# Side-chain swaps in a minibinder against Rof

The target was the bacterial transcriptional antiterminator Rof.

Target sequence: MKSDYVPIACLLHEQFEYAVLKRAWLELVWRDEMGLELHGKVRPTDVYTQAGAEYLQGVTESDERVKIRLDLIGEARWGDSGEAFEGWDRPACRKPDSQD

Starting binder sequence: SRRERARREALNFAAGLRRLAERQLRRYGRVFSPATVASLRAALRELRRLGRRVTLAEAEALFFRVMAALPRQRESMGGRQPHEAVPDAR

The two are predicted to dock like this:
């Protein structure tokens, strides 16, 4: 089943990028493509766009690689403080068309 | 020591930011606006100027400037639609 990617809020995207640079562990709740809710501790290693969707790449505590579409993440918390990411209720970030 | 860990954290963060900005310019520089390109290059120049003395606060400030300058864009897909397969962007 195909799902259209829904862009997430700019503030959320920024926090995932920041987490990569901080080498932070995050407690994430997300859904797979079949709708199954998953959760776990993930250290993100990259945020990237592929085929019009944005992804979080990371590793689990057992050193397994994970690839999670950003719009399927329903909850994220900083592992050191337990503080939740902000911005879940904000509108999606609109991307301007690139010039030239 | 605490001071040593803080310095290492600042250097790691700054190195990550440098790689992020360089990757953006390499991959998308020709489709970014001139203002975006200038902002990314300015951040890279500042990181070079600060060198190994960069503080975490300085690197974080540059990170937020970089994020504000970047469009949250569709990749330049050369006419491809979002549903088409595209290689990893790394």
């Amino acid at each position: 089943m195909k799902s259209d990617y829904v862009p997430i809020a700019c503030l959320l995207h920024e926090q995932f990028e920041y987490a990569v640079l901080k080498r932070a562990w995050l407690e994430l709740v997300w859904r797979d493509e079949m709708g199954l809710e998953l959760h776990g501790k993930v250290r993100p290693t990259d945020v990237y766009t592929q085929a019009g969707a944005e992804y979080l790449q990371g590793v689990t505590e057992s050193d397994e690689r994970v690839k999670i579409r950003l719009d399927l993440i329903g909850e994220a918390r900083w592992g050191d403080s337990g503080e939740a990411f902000e911005g879940w209720d904000r509108p999606a970030c609109r991307k301007p068309d690139s010039q030239d | 020591s605490r001071r040593e860990r803080a310095r290492r954290e600042a250097l790691n963060f700054a190195a990550g930011l440098r790689r992020l900005a360089e990757r953006q310019l390499r991959r998308y520089g020709r489709v970014f606006s001139p203002a975006t390109v200038a902002s990314l290059r300015a951040a890279l120049r500042e990181l070079r100027r600060l060198g190994r003395r960069v503080t975490l606060a300085e690197a974080e400030a540059l990170f937020f400037r970089v994020m504000a300058a970047l469009p949250r864009q569709r990749e330049s897909m050369g006419g491809r639609q979002p549903h088409e397969a595209v290689p990893d962007a790394r």

All structures here were computed rather than measured, so every effect on binding should be read as a prediction.

## Histidine 83 to tyrosine

Swapping the binder's histidine 83 to tyrosine gave a predicted gain over the starting design. His83, in a loop, had made no lasting contact with Rof, whereas Tyr83 lay against the target's Thr49 and Gly52. The larger ring probably reached surface that histidine could not, although the binder also shifted on the target. This variant became the current lead.

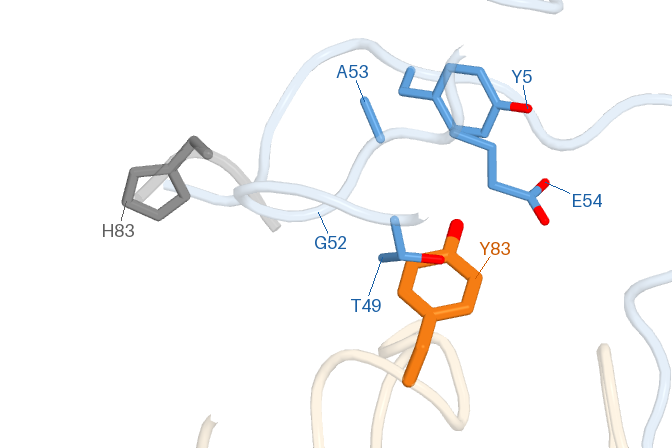
Histidine 83 to tyrosine, with the old binder overlaid on the new pose: old side chain gray, new one orange, and target Tyr5, Thr49, Gly52, Ala53 and Glu54 blue. Throughout, dashed lines are the polar contacts of just the one model drawn; the text goes by what most predictions agree on, which may be fewer bonds.

## Phenylalanine 13 to histidine

Changing phenylalanine 13 to histidine caused a large predicted loss. From the binder's first helix, Phe13 had rested against Rof's Tyr18, Leu21 and Lys22. The variant could not be placed reliably on the target, so its contacts were unknown, but a smaller, more polar ring plausibly suited this largely hydrophobic patch poorly. Phe13 was kept.

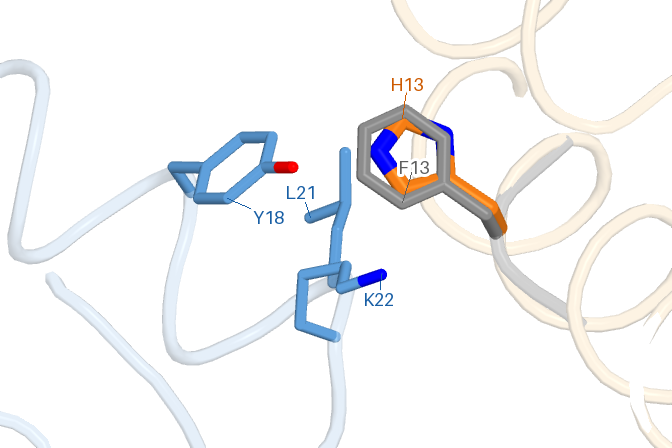
Phenylalanine 13 to histidine beside target Tyr18, Leu21 and Lys22, with the variant overlaid on the earlier pose.

## Phenylalanine 64 to histidine

A predicted loss followed the swap of phenylalanine 64 to histidine, in the binder's third helix. Phe64 had packed against the target's Glu14 and Tyr18; His64 instead formed a hydrogen bond to Glu14, and the pose moved. The polar bond apparently did not repay the lost packing, and the swap was dropped.

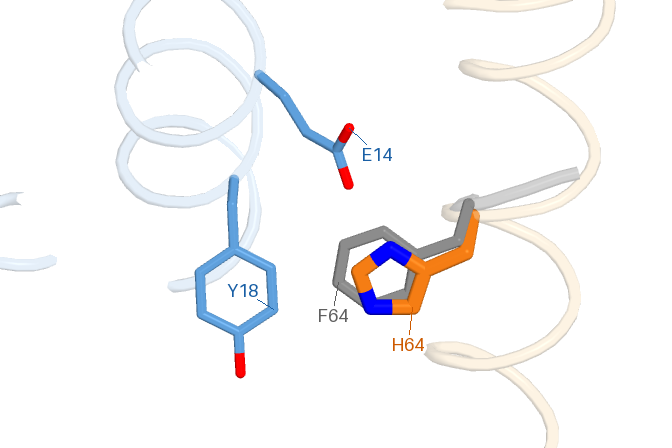
Phenylalanine 64 to histidine, with target Glu14 and Tyr18.

## Glutamate 75 to glutamine

The swap of glutamate 75 to glutamine left predicted binding essentially unchanged. In the current lead, Glu75 of the third helix had no consistent partner on Rof. Gln75 leaned on the target's Arg94, and the binder's Tyr83 picked up the target's Tyr5. These added contacts brought no evident benefit, so glutamate stayed.

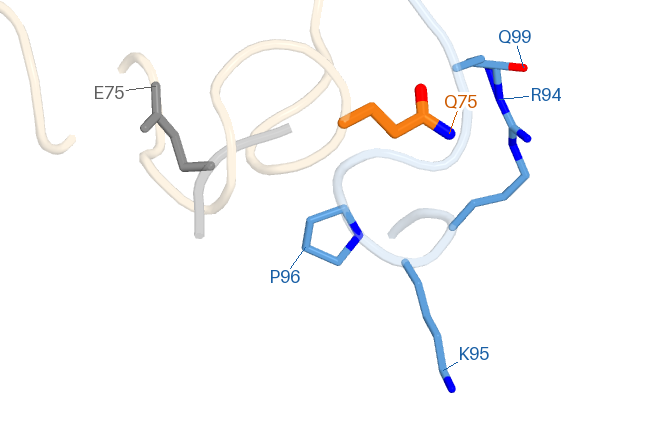
Glutamate 75 to glutamine near target Arg94, Lys95, Pro96 and Gln99, with the old binder overlaid on the new pose.

## Glutamate 60 to histidine

Converting glutamate 60 to histidine produced a large predicted loss. Glu60, in the third helix, had packed against and hydrogen-bonded to Rof's Tyr18 while forming a salt bridge with Rof's Lys22. His60 preserved the interactions with Tyr18 but not the bridge, which suggested that the negative charge mattered. New contacts from the binder's Tyr83 to the target's Tyr5 and Pro7 did not compensate, and the current lead stood.

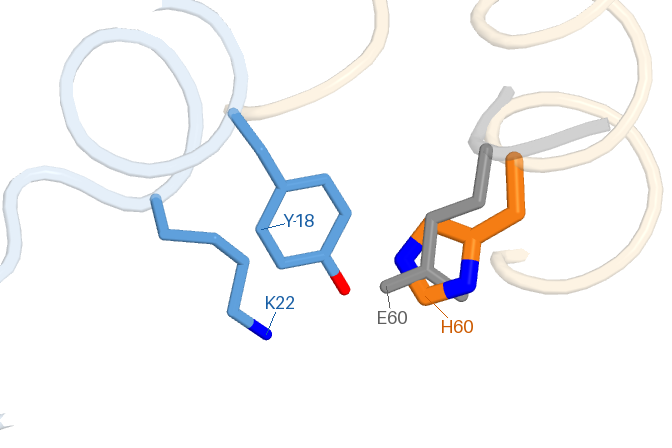
Glutamate 60 to histidine, with target Tyr18 and Lys22.

## Arginine 72 to tyrosine

Predicted binding held level when the third helix took a swap of arginine 72 to tyrosine. Arg72 had formed a salt bridge with Rof's Glu54, hydrogen-bonded to its Ile8 backbone and touched its His13 and Cys93. In a shifted pose, Tyr72 lay against the target's Cys93, Lys95 and Pro96.

Elsewhere, binder Leu20 met target Glu17, and binder Arg27 reached target Thr49 and Ser98, while binder Met67 and Tyr83 let go of target Glu17 and Thr49, respectively. The exchanges may have roughly cancelled, and the swap was not adopted.

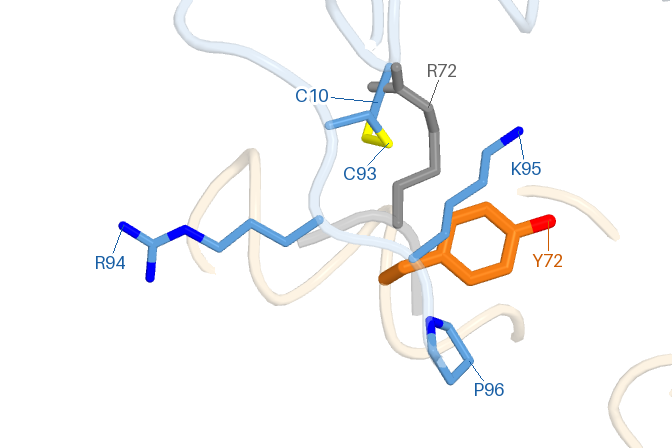
Arginine 72 to tyrosine near target Cys10, Cys93, Arg94, Lys95 and Pro96, with the old binder overlaid on the new pose.

## Glutamate 60 to tyrosine

The variant changing glutamate 60 to tyrosine suffered a large predicted loss and was set aside. Tyr60 kept the packing and hydrogen bond with Rof's Tyr18, but offered Rof's Lys22 a hydrogen bond in place of a salt bridge. A neutral partner seemed a poor substitute for the carboxylate, even though binder Leu20 gained contact with target Leu21, and binder Tyr83 with target Pro7.

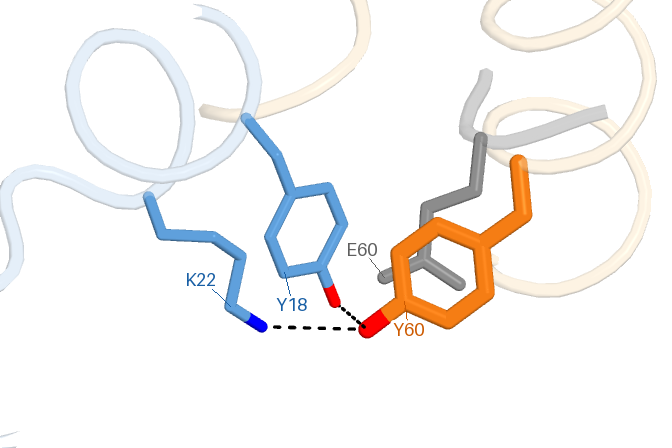
Glutamate 60 to tyrosine, with target Tyr18 and Lys22.

## Glutamine 81 to tyrosine

Swapping glutamine 81 to tyrosine made little predicted difference. Gln81, in a binder loop, had not engaged Rof steadily, while Tyr81 settled against the target's Pro7. Aromatic rings often pair well with proline, but this pairing appeared to add little, and the current lead was retained.

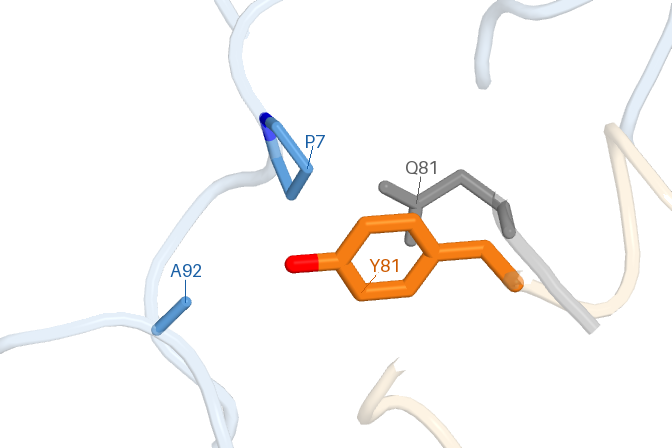
Glutamine 81 to tyrosine, with target Pro7 and Ala92.

## Glutamate 60 to glycine

A large predicted loss came with the swap of glutamate 60 to glycine. Lacking a side chain, Gly60 held neither Tyr18 nor Lys22 of Rof. The pose changed, and the binder's Arg72 lost its hydrogen bond to the target's Ile8 backbone. Glycine may also have loosened the helix, but the missing salt bridge was common to every replacement here and offered the simplest explanation. Glu60 remained.

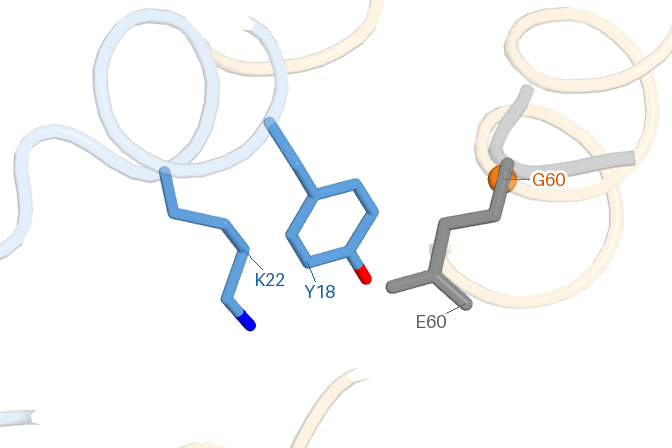
Glutamate 60 to glycine, with target Tyr18 and Lys22.

## Glutamate 84 to alanine

Trimming glutamate 84 to alanine led to a predicted loss. Neither residue at this loop position touched Rof consistently, so direct contacts did not explain the result. The binder moved, however, separating its Phe64 from target Glu14 and its Tyr83 from target Thr49. Glu84 may have helped indirectly, through loop shape or overall charge, and it was kept.

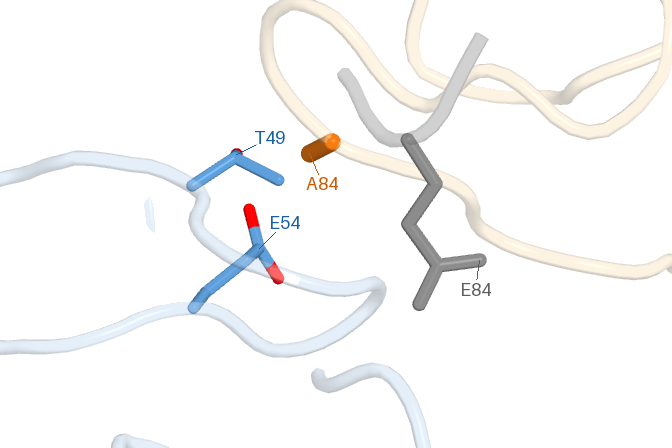
Glutamate 84 to alanine, with target Thr49 and Glu54 and the old binder overlaid on the new pose.

## Leucine 20 to glutamate

In the first helix, changing leucine 20 to glutamate brought a large predicted loss. Leu20 had only grazed Rof's Glu17 and Leu21, and Glu20 found no stable partner. As the pose shifted, the salt bridges from binder Arg23 to target Asp46 and from binder Glu60 to target Lys22 broke, and binder Phe64 left target Tyr18.

The binder's Glu75 gained packing and a backbone hydrogen bond at the target's Ala51, without making up the deficit. Repulsion between the new carboxylate and Rof's Glu17 was a plausible cause, and the variant was discarded.

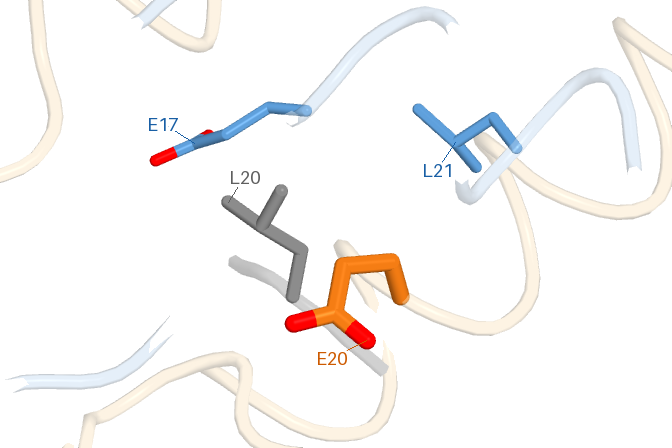
Leucine 20 to glutamate, with target Glu17 and Leu21.

## Glutamine 81 to asparagine

Shortening glutamine 81 to asparagine yielded neither a predicted gain nor a loss. Where Gln81 had lacked a regular partner, Asn81 met the target's Arg94 in an altered pose. As with tyrosine, a new contact from this loop position seemed to matter little, so Gln81 stayed.

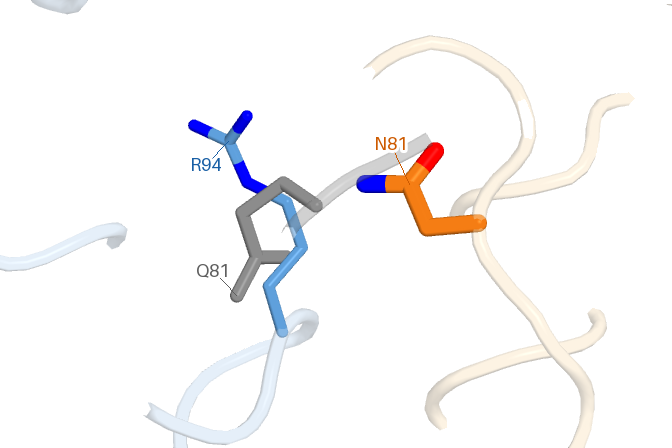
Glutamine 81 to asparagine near target Arg94, with the old binder overlaid on the new pose.

## Proline 71 to arginine

Changing proline 71 to arginine resulted in a predicted gain. Pro71, in the third helix, had made no sustained contact, whereas Arg71 packed against Rof's Cys10. The binder repositioned, bringing its Leu20 onto target Glu17 and its Arg74 onto target Cys93, while its Arg72 gave up the bonds to the target's Ile8 backbone and Glu54.

The benefit could have come from the new packing, from relieving the helix of a proline, or from both. This variant, which also carried Tyr83, became the current lead.

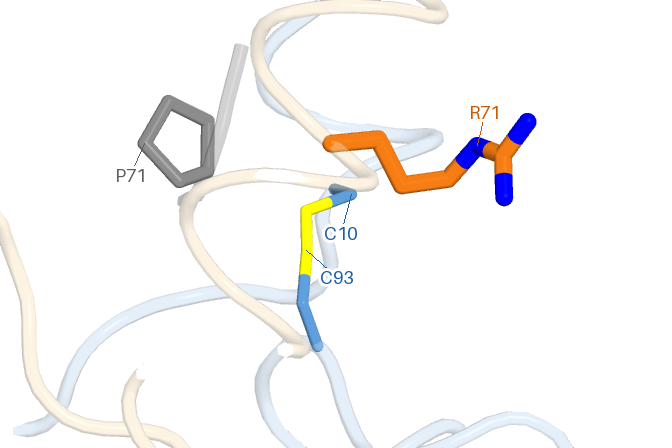
Proline 71 to arginine near target Cys10 and Cys93, with the old binder overlaid on the new pose.

## Phenylalanine 64 to tyrosine

The swap of phenylalanine 64 to tyrosine was predicted to be neutral. Like Phe64, Tyr64 sat against the target's Glu14 and Tyr18. Taken with the histidine variant, this suggested that the six-membered ring supplied the useful packing and that a hydroxyl was merely tolerated. The current lead kept phenylalanine.

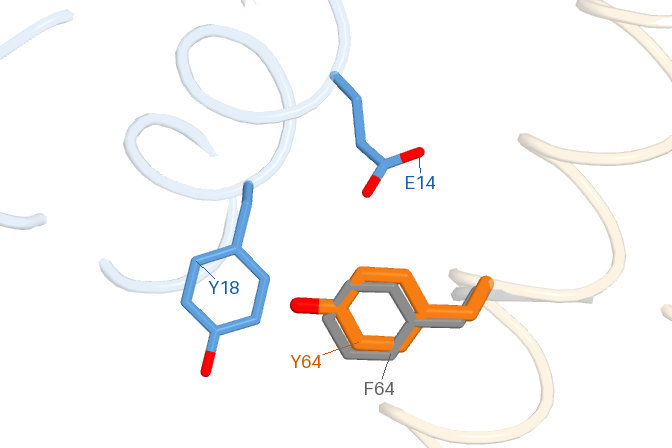
Phenylalanine 64 to tyrosine, with target Glu14 and Tyr18.

## Leucine 17 to valine

Predicted binding scarcely moved on changing leucine 17 to valine in the binder's first helix. Both side chains only brushed Rof's Leu21, so the smaller hydrophobic residue probably had little contact to lose. The swap was not carried forward.

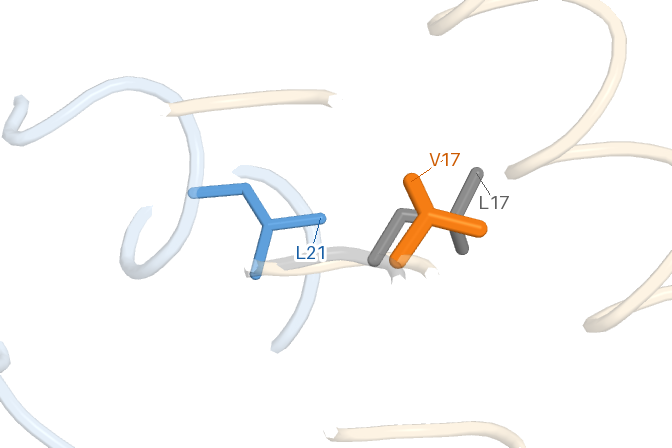
Leucine 17 to valine, with target Leu21.

## Arginine 74 to asparagine

Swapping arginine 74 to asparagine left predicted binding about where it was. From the third helix, Arg74 had lain against the target's Cys10 and Cys93, while the shorter Asn74 made only glancing contact with Cys93. That packing appeared dispensable, but the variant offered no advantage and Arg74 stayed.

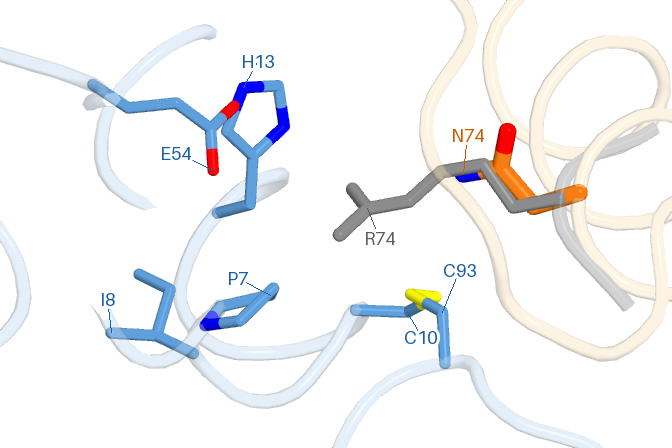
Arginine 74 to asparagine, with target Pro7, Ile8, Cys10, His13, Glu54 and Cys93.

## The final design and the preferences of Rof

The best design combined histidine 83 to tyrosine with proline 71 to arginine. It showed a large predicted gain over the start, and its interface was modelled with confidence.

Final binder sequence: SRRERARREALNFAAGLRRLAERQLRRYGRVFSPATVASLRAALRELRRLGRRVTLAEAEALFFRVMAALRRQRESMGGRQPYEAVPDAR

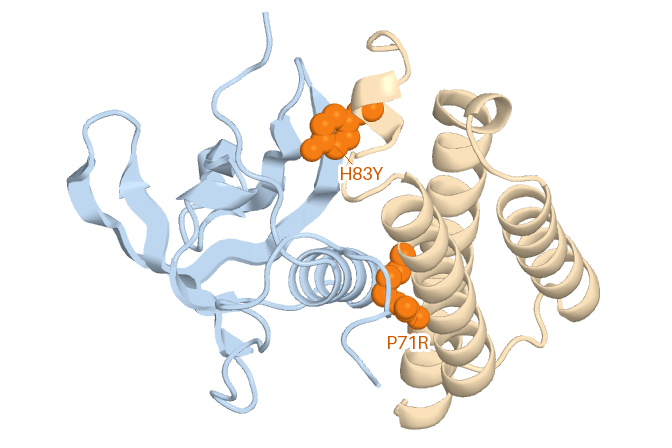
The final complex, with Rof pale blue, the binder pale orange and the changed side chains, Arg71 and Tyr83, as orange spheres.

The predictions favored a binder that covered the Rof helix bearing Glu14, Glu17, Tyr18, Leu21 and Lys22 with hydrophobic side chains and a well-placed negative charge. On the binder, that meant phenylalanine at 13, phenylalanine or tyrosine at 64, leucine at 20, and glutamate at 60 to pair with the target's Lys22. The binder's Phe63 and Met67 packed against the same helix, and its Glu9 and Arg23 formed salt bridges with target Lys22 and Asp46, respectively, though no swap tested these positions.

Beyond that patch, the predictions favored tyrosine at binder position 83, against the target's Thr49, Gly52 and Glu54, and arginine over proline at 71, beside the target's Cys10. Binder positions 17, 72, 74, 75 and 81 tolerated the swaps tried, and added contacts alone did not ensure a predicted gain. The changes to avoid, by these predictions, were histidine at 13 or 64, an acidic side chain at 20, alanine in place of Glu84, and removal of the negative charge at 60.